The surface this binder covers is mostly helical, a mix of greasy, aromatic and acidic side chains that extends onto loops and the C-terminal tail. It belongs to our target, a carboxymuconolactone decarboxylase family protein from Cyanophyceae. Every structure and outcome here comes from computation, not from experiment.

The target: MPHLKALNSDEVSQDVQNIFAEIEQGFGAVPNLFKTYAHYPPLLRANWEKMKATMETGQLSGKLKQTIALLVSQDNSTEYCIAAHSQILLDMGLSETELQDIRKGKLEKVGFSDKEIQLVELMRQVNRDPNHIPNTEFEAVKQAGVSDAELVEAYGVMETFVSFNKFLDSLEVEIEM

The starting design, a two-helix minibinder of 63 residues: MTPAERRARARRLRERGLRPLRRAVERIRARLRGGSPEAERELQRAARSAVLSIFMIVYQIVR

Structure prediction before any mutation:
């Protein structure tokens, strides 16, 4: 049972309706995620802008960003999430072999560079235990060629998925199935 | 591509991802028949995460 109502366009201000219009262009609908954030419009706007900044632009490839999202979600979730997420990625163009290699952490087999692999592994470590990352891990990532901008972009991807999942789960947001 | 065409493409892609997800959830729930409330909550959590992933993948494809 959802703890907050997903607000429809006739229940929100004109400013929020304008944000919903932007969201609909990208998703084909307004996800219940954003309809629920609309109870507090400043955070709806901030989260929509963050999502655009991390997913529309940047130096990291879409494939790398989706890999970060998959593995962080896998680390935070049960086996059910892995199976469901895997099927979606297959439908959207990943090969079965690539998907299994990603899930098992064999990223070199999927064509990622050493730089990209280290960045993914750092994001997984940050997600699992942010308070116990040795300084040498950050030095290694930078020596592999990860720029400061790329590092911040990767954090944005990890943070966005983790925060949205926690929001959806704790509030029991209705599933658009 | 026009905004209307982008919205229509996003809708089609989203439905392509949702159909197999829906089937997977139904299969897992059927195997949990008589299962605990905890198992159902974990299934719902996994489904929410998968739906979010569908939306984000669709967004990247159509942008």
């Amino acid at each position: 049972m959802p703890h907050l109502k997903a607000l429809n366009s006739d229940e929100v201000s004109q400013d929020v309706q304008n944000i919903f219009a932007e969201i609909e262009q990208g998703f084909g609908a307004v996800p219940n995620l954003f309809k629920t954030y609309a109870h507090y419009p400043p955070l709806l706007r901030a989260n929509w802008e963050k999502m655009k900044a991390t997913m529309e632009t940047g130096q990291l490839s879409g494939k790398l960003k989706q890999t970060i999202a998959l593995l962080v979600s896998q680390d935070n979730s049960t086996e059910y999430c892995i199976a469901a997420h895997s099927q979606i990625l297959l439908d959207m163009g990943l090969s079965e072999t690539e998907l299994q290699d990603i899930r098992k952490g064999k990223l070199e087999k999927v064509g990622f560079s050493d730089k990209e692999i280290q960045l993914v592994e750092l994001m997984r470590q940050v997600n699992r235990d942010p308070n116990h990352i040795p300084n040498t891990e950050f030095e290694a990532v930078k020596q592999a060629g990860v720029s400061d901008a790329e590092l911040v972009e990767a954090y944005g991807v990890m943070e966005t998925f983790v925060s949205f999942n926690k929001f959806l789960d704790s509030l029991e947001v209705e599933i658009e199935m | 591509m026009t905004p209307a065409e982008r919205r229509a493409r996003a809708r089609r892609l989203r439905e392509r991802g949702l159909r197999p997800l829906r089937r997977a959830v139904e299969r897992i729930r059927a195997r949990l028949r008589g299962g605990s409330p905890e198992a159902e909550r974990e299934l719902q959590r996994a489904a929410r995460s998968a739906v979010l992933s569908i939306f984000m993948i669709v967004y990247q494809i159509v942008r």

Each design makes swaps in the current lead, the best binder so far, and is compared with it.

Q: If you try valine in place of Ala46 and lysine in place of Ala50 in the binder, what binding outcome do you anticipate?

A: A large predicted decline. No reliable pose emerges. Ala46 sits against the target's Tyr80 and Cys81, and Ala50 grazes its Ala84 and His85, so larger side chains may not fit.

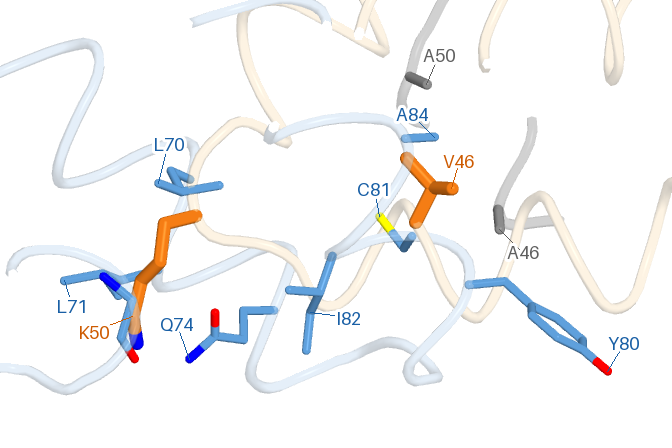
Valine at 46 and lysine at 50, laid onto the earlier pose near the target's Tyr80, Cys81 and Ala84, with old side chains gray, new ones orange and target residues blue. Throughout, dashed lines are the polar contacts of just the one model drawn; the text counts only contacts that most of the models share.

Q: What happens to affinity with glutamate in place of Arg48 and lysine in place of Leu52?

A: Predicted affinity falls sharply, and the pose is uncertain. Arg48 lies near the target's acidic Glu172, while Leu52 nestles against its Phe161, Phe164 and Leu168. Either the reversed charge or a charge in that greasy patch could be responsible.

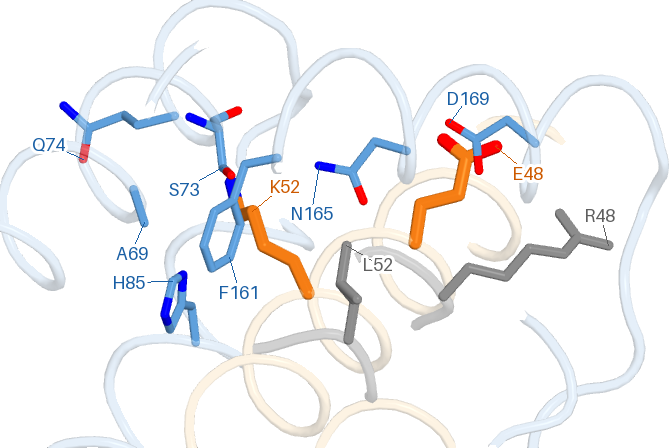
Glutamate at 48 and lysine at 52, laid onto the earlier pose near the target's Phe161, Asn165 and Asp169.

Q: Do proline in place of Ser53 and histidine in place of Phe55 make a better binder?

A: No, a far worse one by prediction, with no dependable pose. Ser53 hydrogen-bonds to the target's His85, and Phe55 touches its Phe27, Pro31 and Glu176. Proline lacks a hydroxyl and disrupts helices, making it a plausible but unproven culprit.

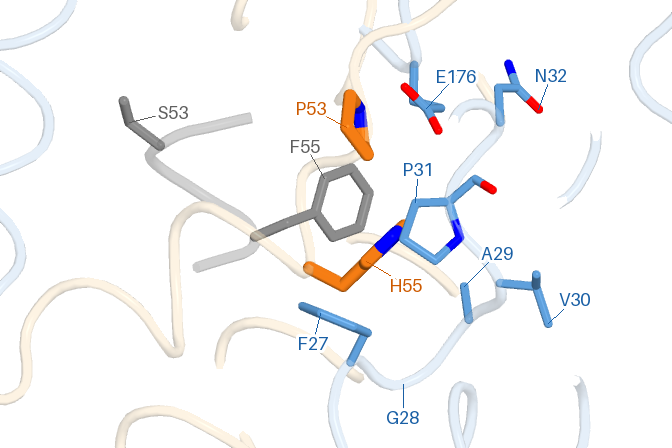
Proline at 53 and histidine at 55, laid onto the earlier pose near the target's Phe27, Pro31 and Glu176.

Q: Which way does affinity move with lysine in place of Leu52 and histidine in place of Arg63?

A: Steeply downward, as modelled. The binder again cannot be placed with confidence. Lys52 recurs, strengthening the suspicion that the target's phenylalanines reject charge, though Arg63's salt bridge to the target's Glu56 may matter too.

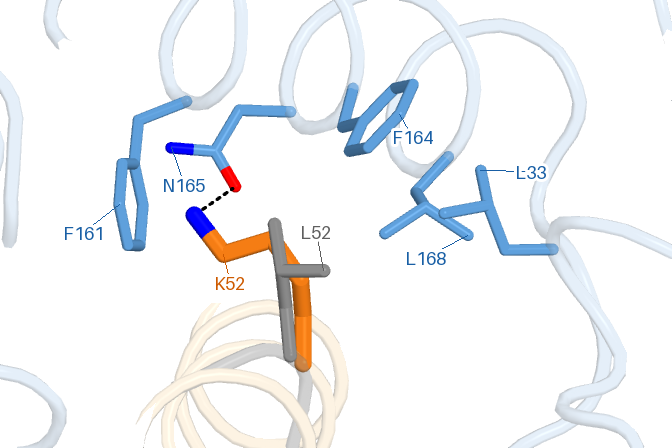
Lysine at 52 near the target's Phe161, Phe164 and Leu168.

Q: What do you anticipate from glutamine in place of Arg7 and phenylalanine in place of Arg48?

A: A predicted decline. Gln7 adds a hydrogen bond to the target's Glu24. Phe48 keeps touching the target's Leu168 and Ile175 but loses its Glu172 and the hydrogen bond to its Val173 backbone, suggesting that greasy contact alone is insufficient here.

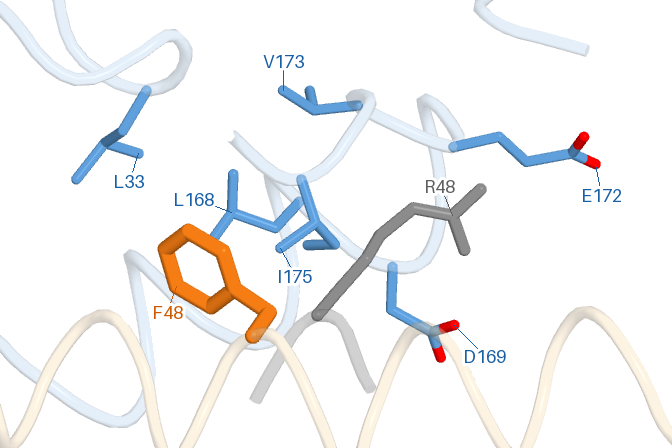
Phenylalanine at 48 near the target's Leu168, Val173 and Ile175.

Q: What happens to affinity with asparagine in place of Phe55 and tyrosine in place of Ile57?

A: Predicted affinity rises. Asn55 retains only the target's Phe27. Tyr57 gives up the target's Gln66, keeps its Met92 and reaches its Ile88 and Asp91, a mixed patch that may suit a ring with a polar tip. Neither swap can be credited alone, and both carry forward in the current lead.

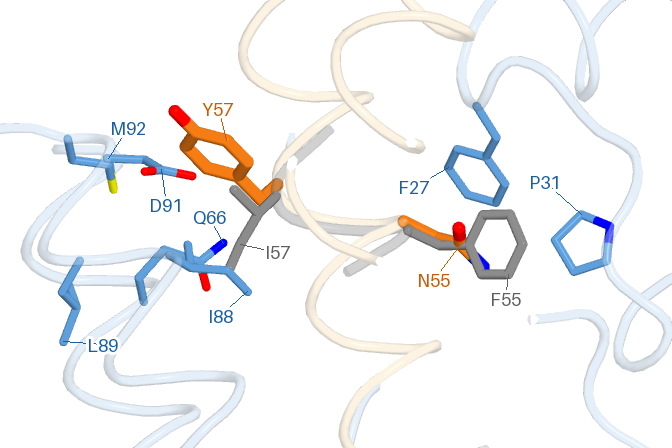
Asparagine at 55 and tyrosine at 57 near the target's Phe27, Ile88, Asp91 and Met92.

Q: Do aspartate in place of Asn55 and tryptophan in place of Tyr59 improve the binder?

A: No, it is predicted to be much worse. Trp59 keeps the tyrosine's neighbors, including the target's Trp48, Met51 and Met55, but loses the hydrogen bond to its Glu56. Asp55 puts a charge against the target's Phe27. Either could be costly.

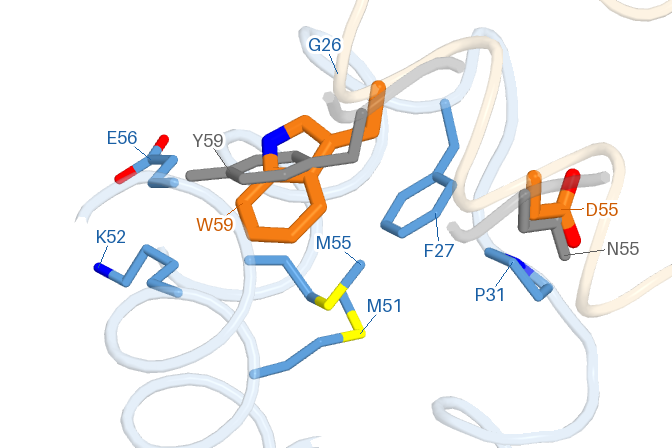
Aspartate at 55 and tryptophan at 59 near the target's Phe27, Met55 and Glu56.

Q: Where does affinity go with leucine in place of Arg11 and valine in place of Arg41?

A: Downward, in the prediction. In the current lead these arginines form salt bridges with the target's Glu24 and Glu172, respectively. Leu11 rests on the target's Gly28 and Val41 finds no lasting partner, probably a poor exchange for the charge pairing.

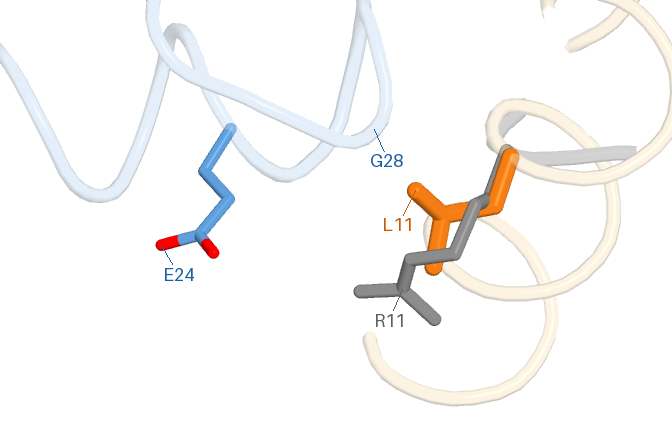
Leucine at 11 near the target's Glu24 and Gly28.

Q: What would you expect from alanine in place of Arg11 and lysine in place of Ala50?

A: A large predicted decline. Ala11 forfeits the bridge to the target's Glu24. Lys50 presses on the target's Ala84 and Ile88, and the binder's Ser53 loses its packing against the target's His85. Crowding would fit both designs containing Lys50.

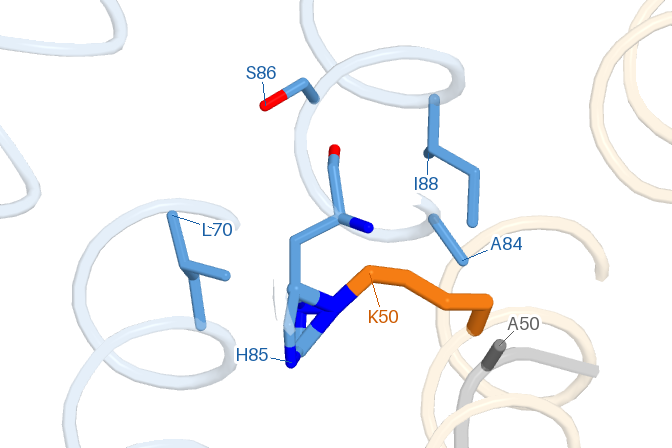
Lysine at 50 near the target's Ala84, His85 and Ile88.

Q: What happens to affinity with isoleucine in place of Arg16 and glycine in place of Ser53?

A: Computed affinity falls a long way. Arg16 has no stable contact to lose, and Ile16 only brushes the target's Asp91. Gly53 loses the hydrogen bond to the target's His85 and may loosen the helix, so it seems the likelier cause.

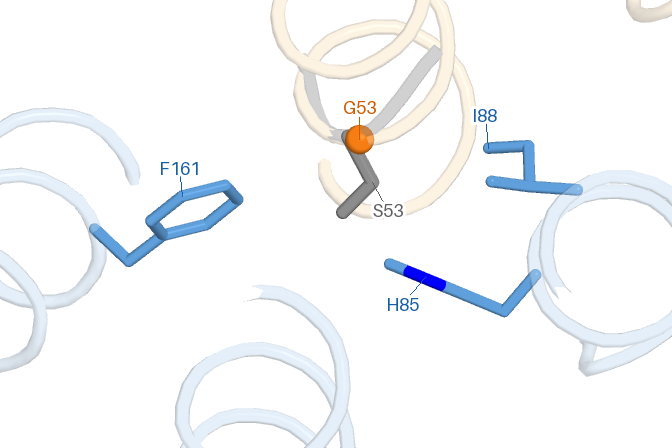
Glycine at 53 near the target's His85, Ile88 and Phe161.

Q: Do alanine in place of Arg48 and isoleucine in place of Val58 make a better binder?

A: No, the prediction is a worse one. Ile58 touches the target's Phe27 just as valine does. Ala48 loses the current lead's salt bridge to the target's Asp169 and hydrogen bond to its Val173 backbone, which probably explains more.

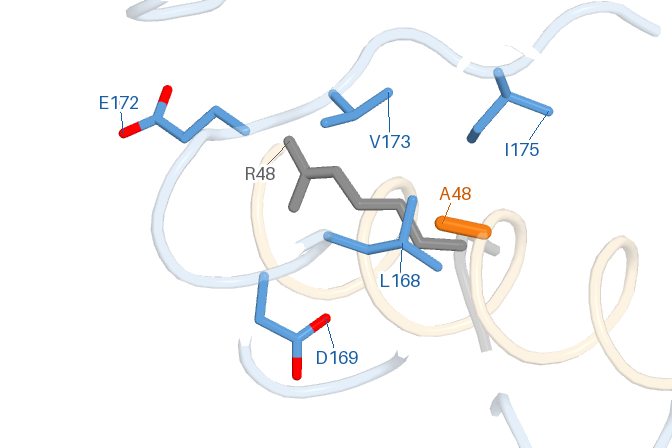
Alanine at 48 near the target's Leu168, Asp169 and Val173.

Q: Which way does affinity move with histidine in place of Arg14 and glutamine in place of Arg48?

A: Far downward, as computed. His14 loses a hydrogen bond to the target's Glu176 backbone. Gln48 bonds to the backbone of the target's Val173 and Glu174 but lets go of its Asp169. The binder's Arg22 and Val51 also lose contacts with the target's tail, so the damage may be shared.

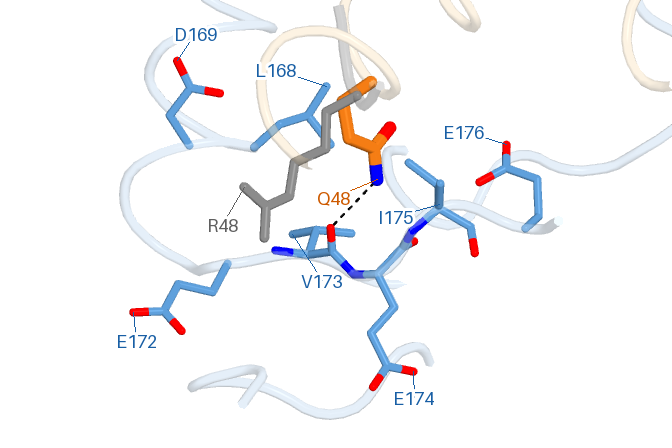
Glutamine at 48 near the target's Asp169, Val173 and Glu174.

Q: What do you anticipate from leucine in place of Arg7 and proline in place of Ser53?

A: A large predicted decline, without a trustworthy pose. Arg7 lies against the target's Glu24 and Gln25. Both Pro53 designs lose their pose, which points toward a distorted helix beside the target's His85.

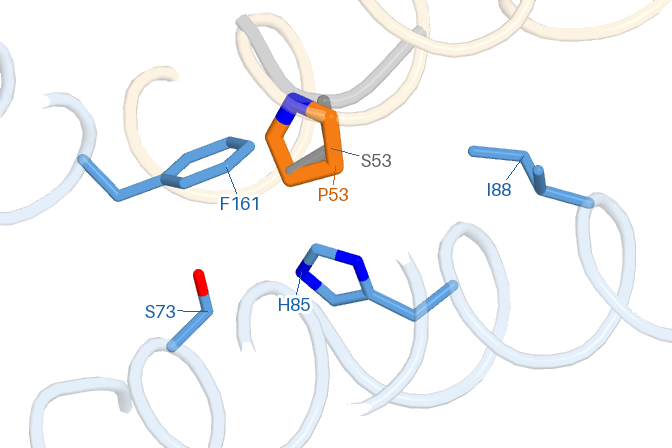
Proline at 53 near the target's Ser73, His85 and Ile88.

Q: What happens to affinity with phenylalanine in place of Gly17 and valine in place of Leu52?

A: Modelled affinity rises. Where glycine makes no lasting contact, Phe17 covers the target's Gln87, Ile88 and Asp91, and the binder's Arg16 gains a salt bridge to that aspartate. Val52 keeps a greasy side chain on the target's Phe161 and Phe164. The added contact may explain the gain, though neither swap is tested alone. Both join the current lead.

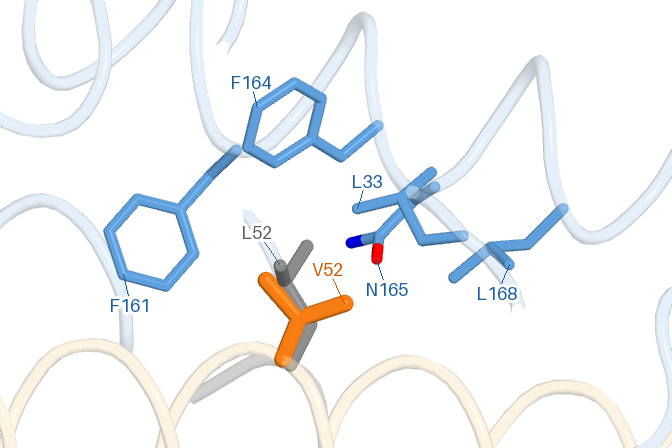
Valine at 52 near the target's Phe161, Phe164 and Leu168.

Q: Do histidine in place of Phe17 and glutamate in place of Arg48 improve the binder?

A: No, it is predicted to be worse. His17 hydrogen-bonds to the target's Asp91 but leaves its Gln87 and Ile88, and the binder's Tyr57 loses its hold on that aspartate. Glu48 replaces a salt bridge with likely repulsion from the target's Asp169.

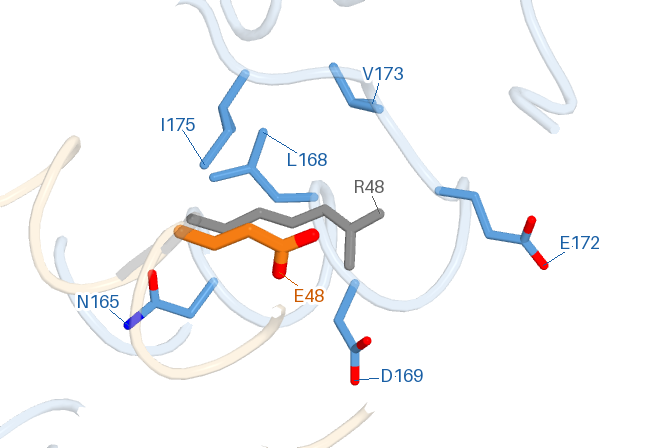
Glutamate at 48 near the target's Leu168, Asp169 and Ile175.

Q: Where does affinity go with aspartate in place of Ala24 and arginine in place of Ile28?

A: Nowhere much; predicted affinity stays put. Asp24 merely skims the target's Ala83. Arg28 trades packing on the target's Tyr80 for a hydrogen bond to its backbone, perhaps an even exchange. The current lead stays.

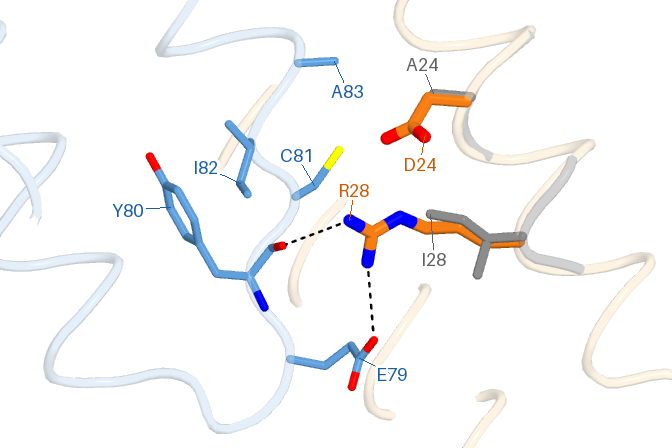
Aspartate at 24 and arginine at 28 near the target's Tyr80 and Ala83.

Q: What would you expect from glutamine in place of Arg16 and aspartate in place of Leu43?

A: A predicted decline. Gln16 gives up the salt bridge that arginine now makes with the target's Asp91. Asp43 gains a hydrogen bond to the target's Tyr80, but a charge may suit that ring less well than leucine does.

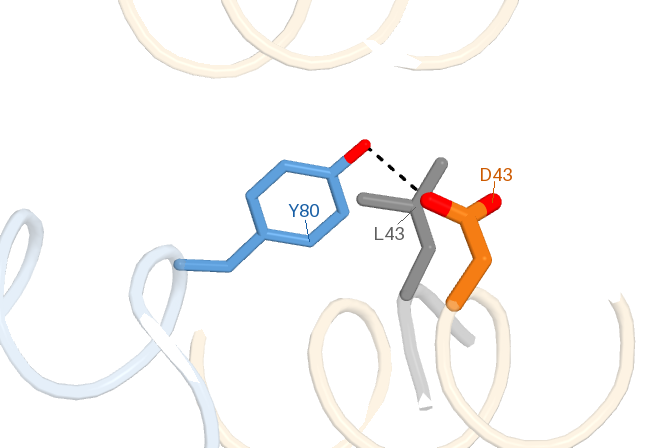
Aspartate at 43 beside the target's Tyr80.

Q: What happens to affinity with glutamine in place of Ala47 and tyrosine in place of Arg48?

A: Predicted affinity holds about steady, so neither swap is kept. Gln47 makes fuller contact than alanine with the target's Ile175 and Met177. Tyr48 loses the salt bridge but still touches the target's Asp169 and hydrogen-bonds to the backbone of its Leu168 and Val173. The binder's Arg41 now pairs with that aspartate, possibly compensating.

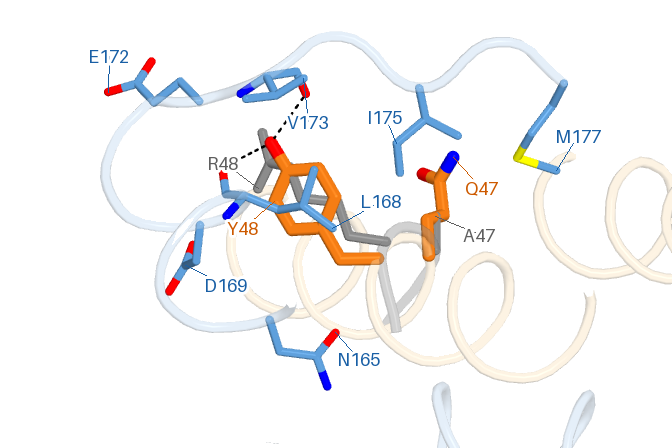
Glutamine at 47 and tyrosine at 48 near the target's Asp169, Val173 and Met177.

The best design overall carries Phe17, Val52, Asn55 and Tyr57. It is predicted to bind far better than the start, with a confidently modelled interface.

Its sequence: MTPAERRARARRLRERFLRPLRRAVERIRARLRGGSPEAERELQRAARSAVVSINMYVYQIVR

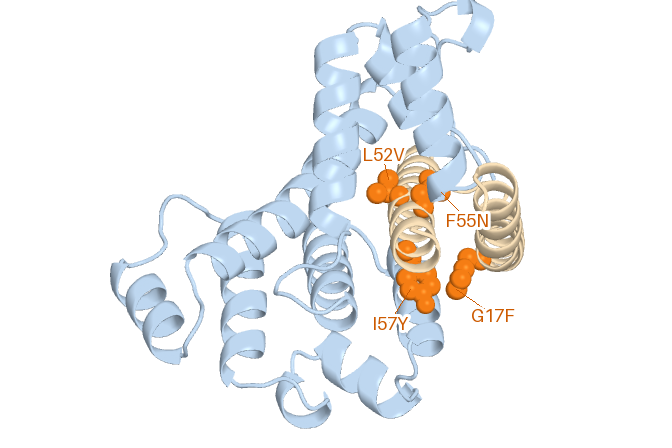
The whole final complex, with the target pale blue, the binder pale orange and side chains that differ from the start as orange spheres.

So what does this target want? Swaps always come in pairs, so each preference is an inference. The predictions favor a binder whose second helix carries most of the interface: small residues at 46 and 50, serine at 53 for the target's His85, a greasy residue at 52 for its Phe161 and Phe164, neutral asparagine at 55 beside its Phe27, and tyrosine at 59 for its Glu56. They favor aromatic rings at binder positions 17 and 57, over the target's Ile88 and Asp91.

They also favor binder arginines at 11, 16 and 48, facing the target's Glu24, Asp91 and Asp169. Position 48 seems to need a long side chain that reaches both that last aspartate and the target's Val173 backbone, and tyrosine manages this alongside Gln47. On the same predictions, the binder should avoid lysine at 50 or 52, proline or glycine at 53, and negative charge at 48, and perhaps at 43 and 55.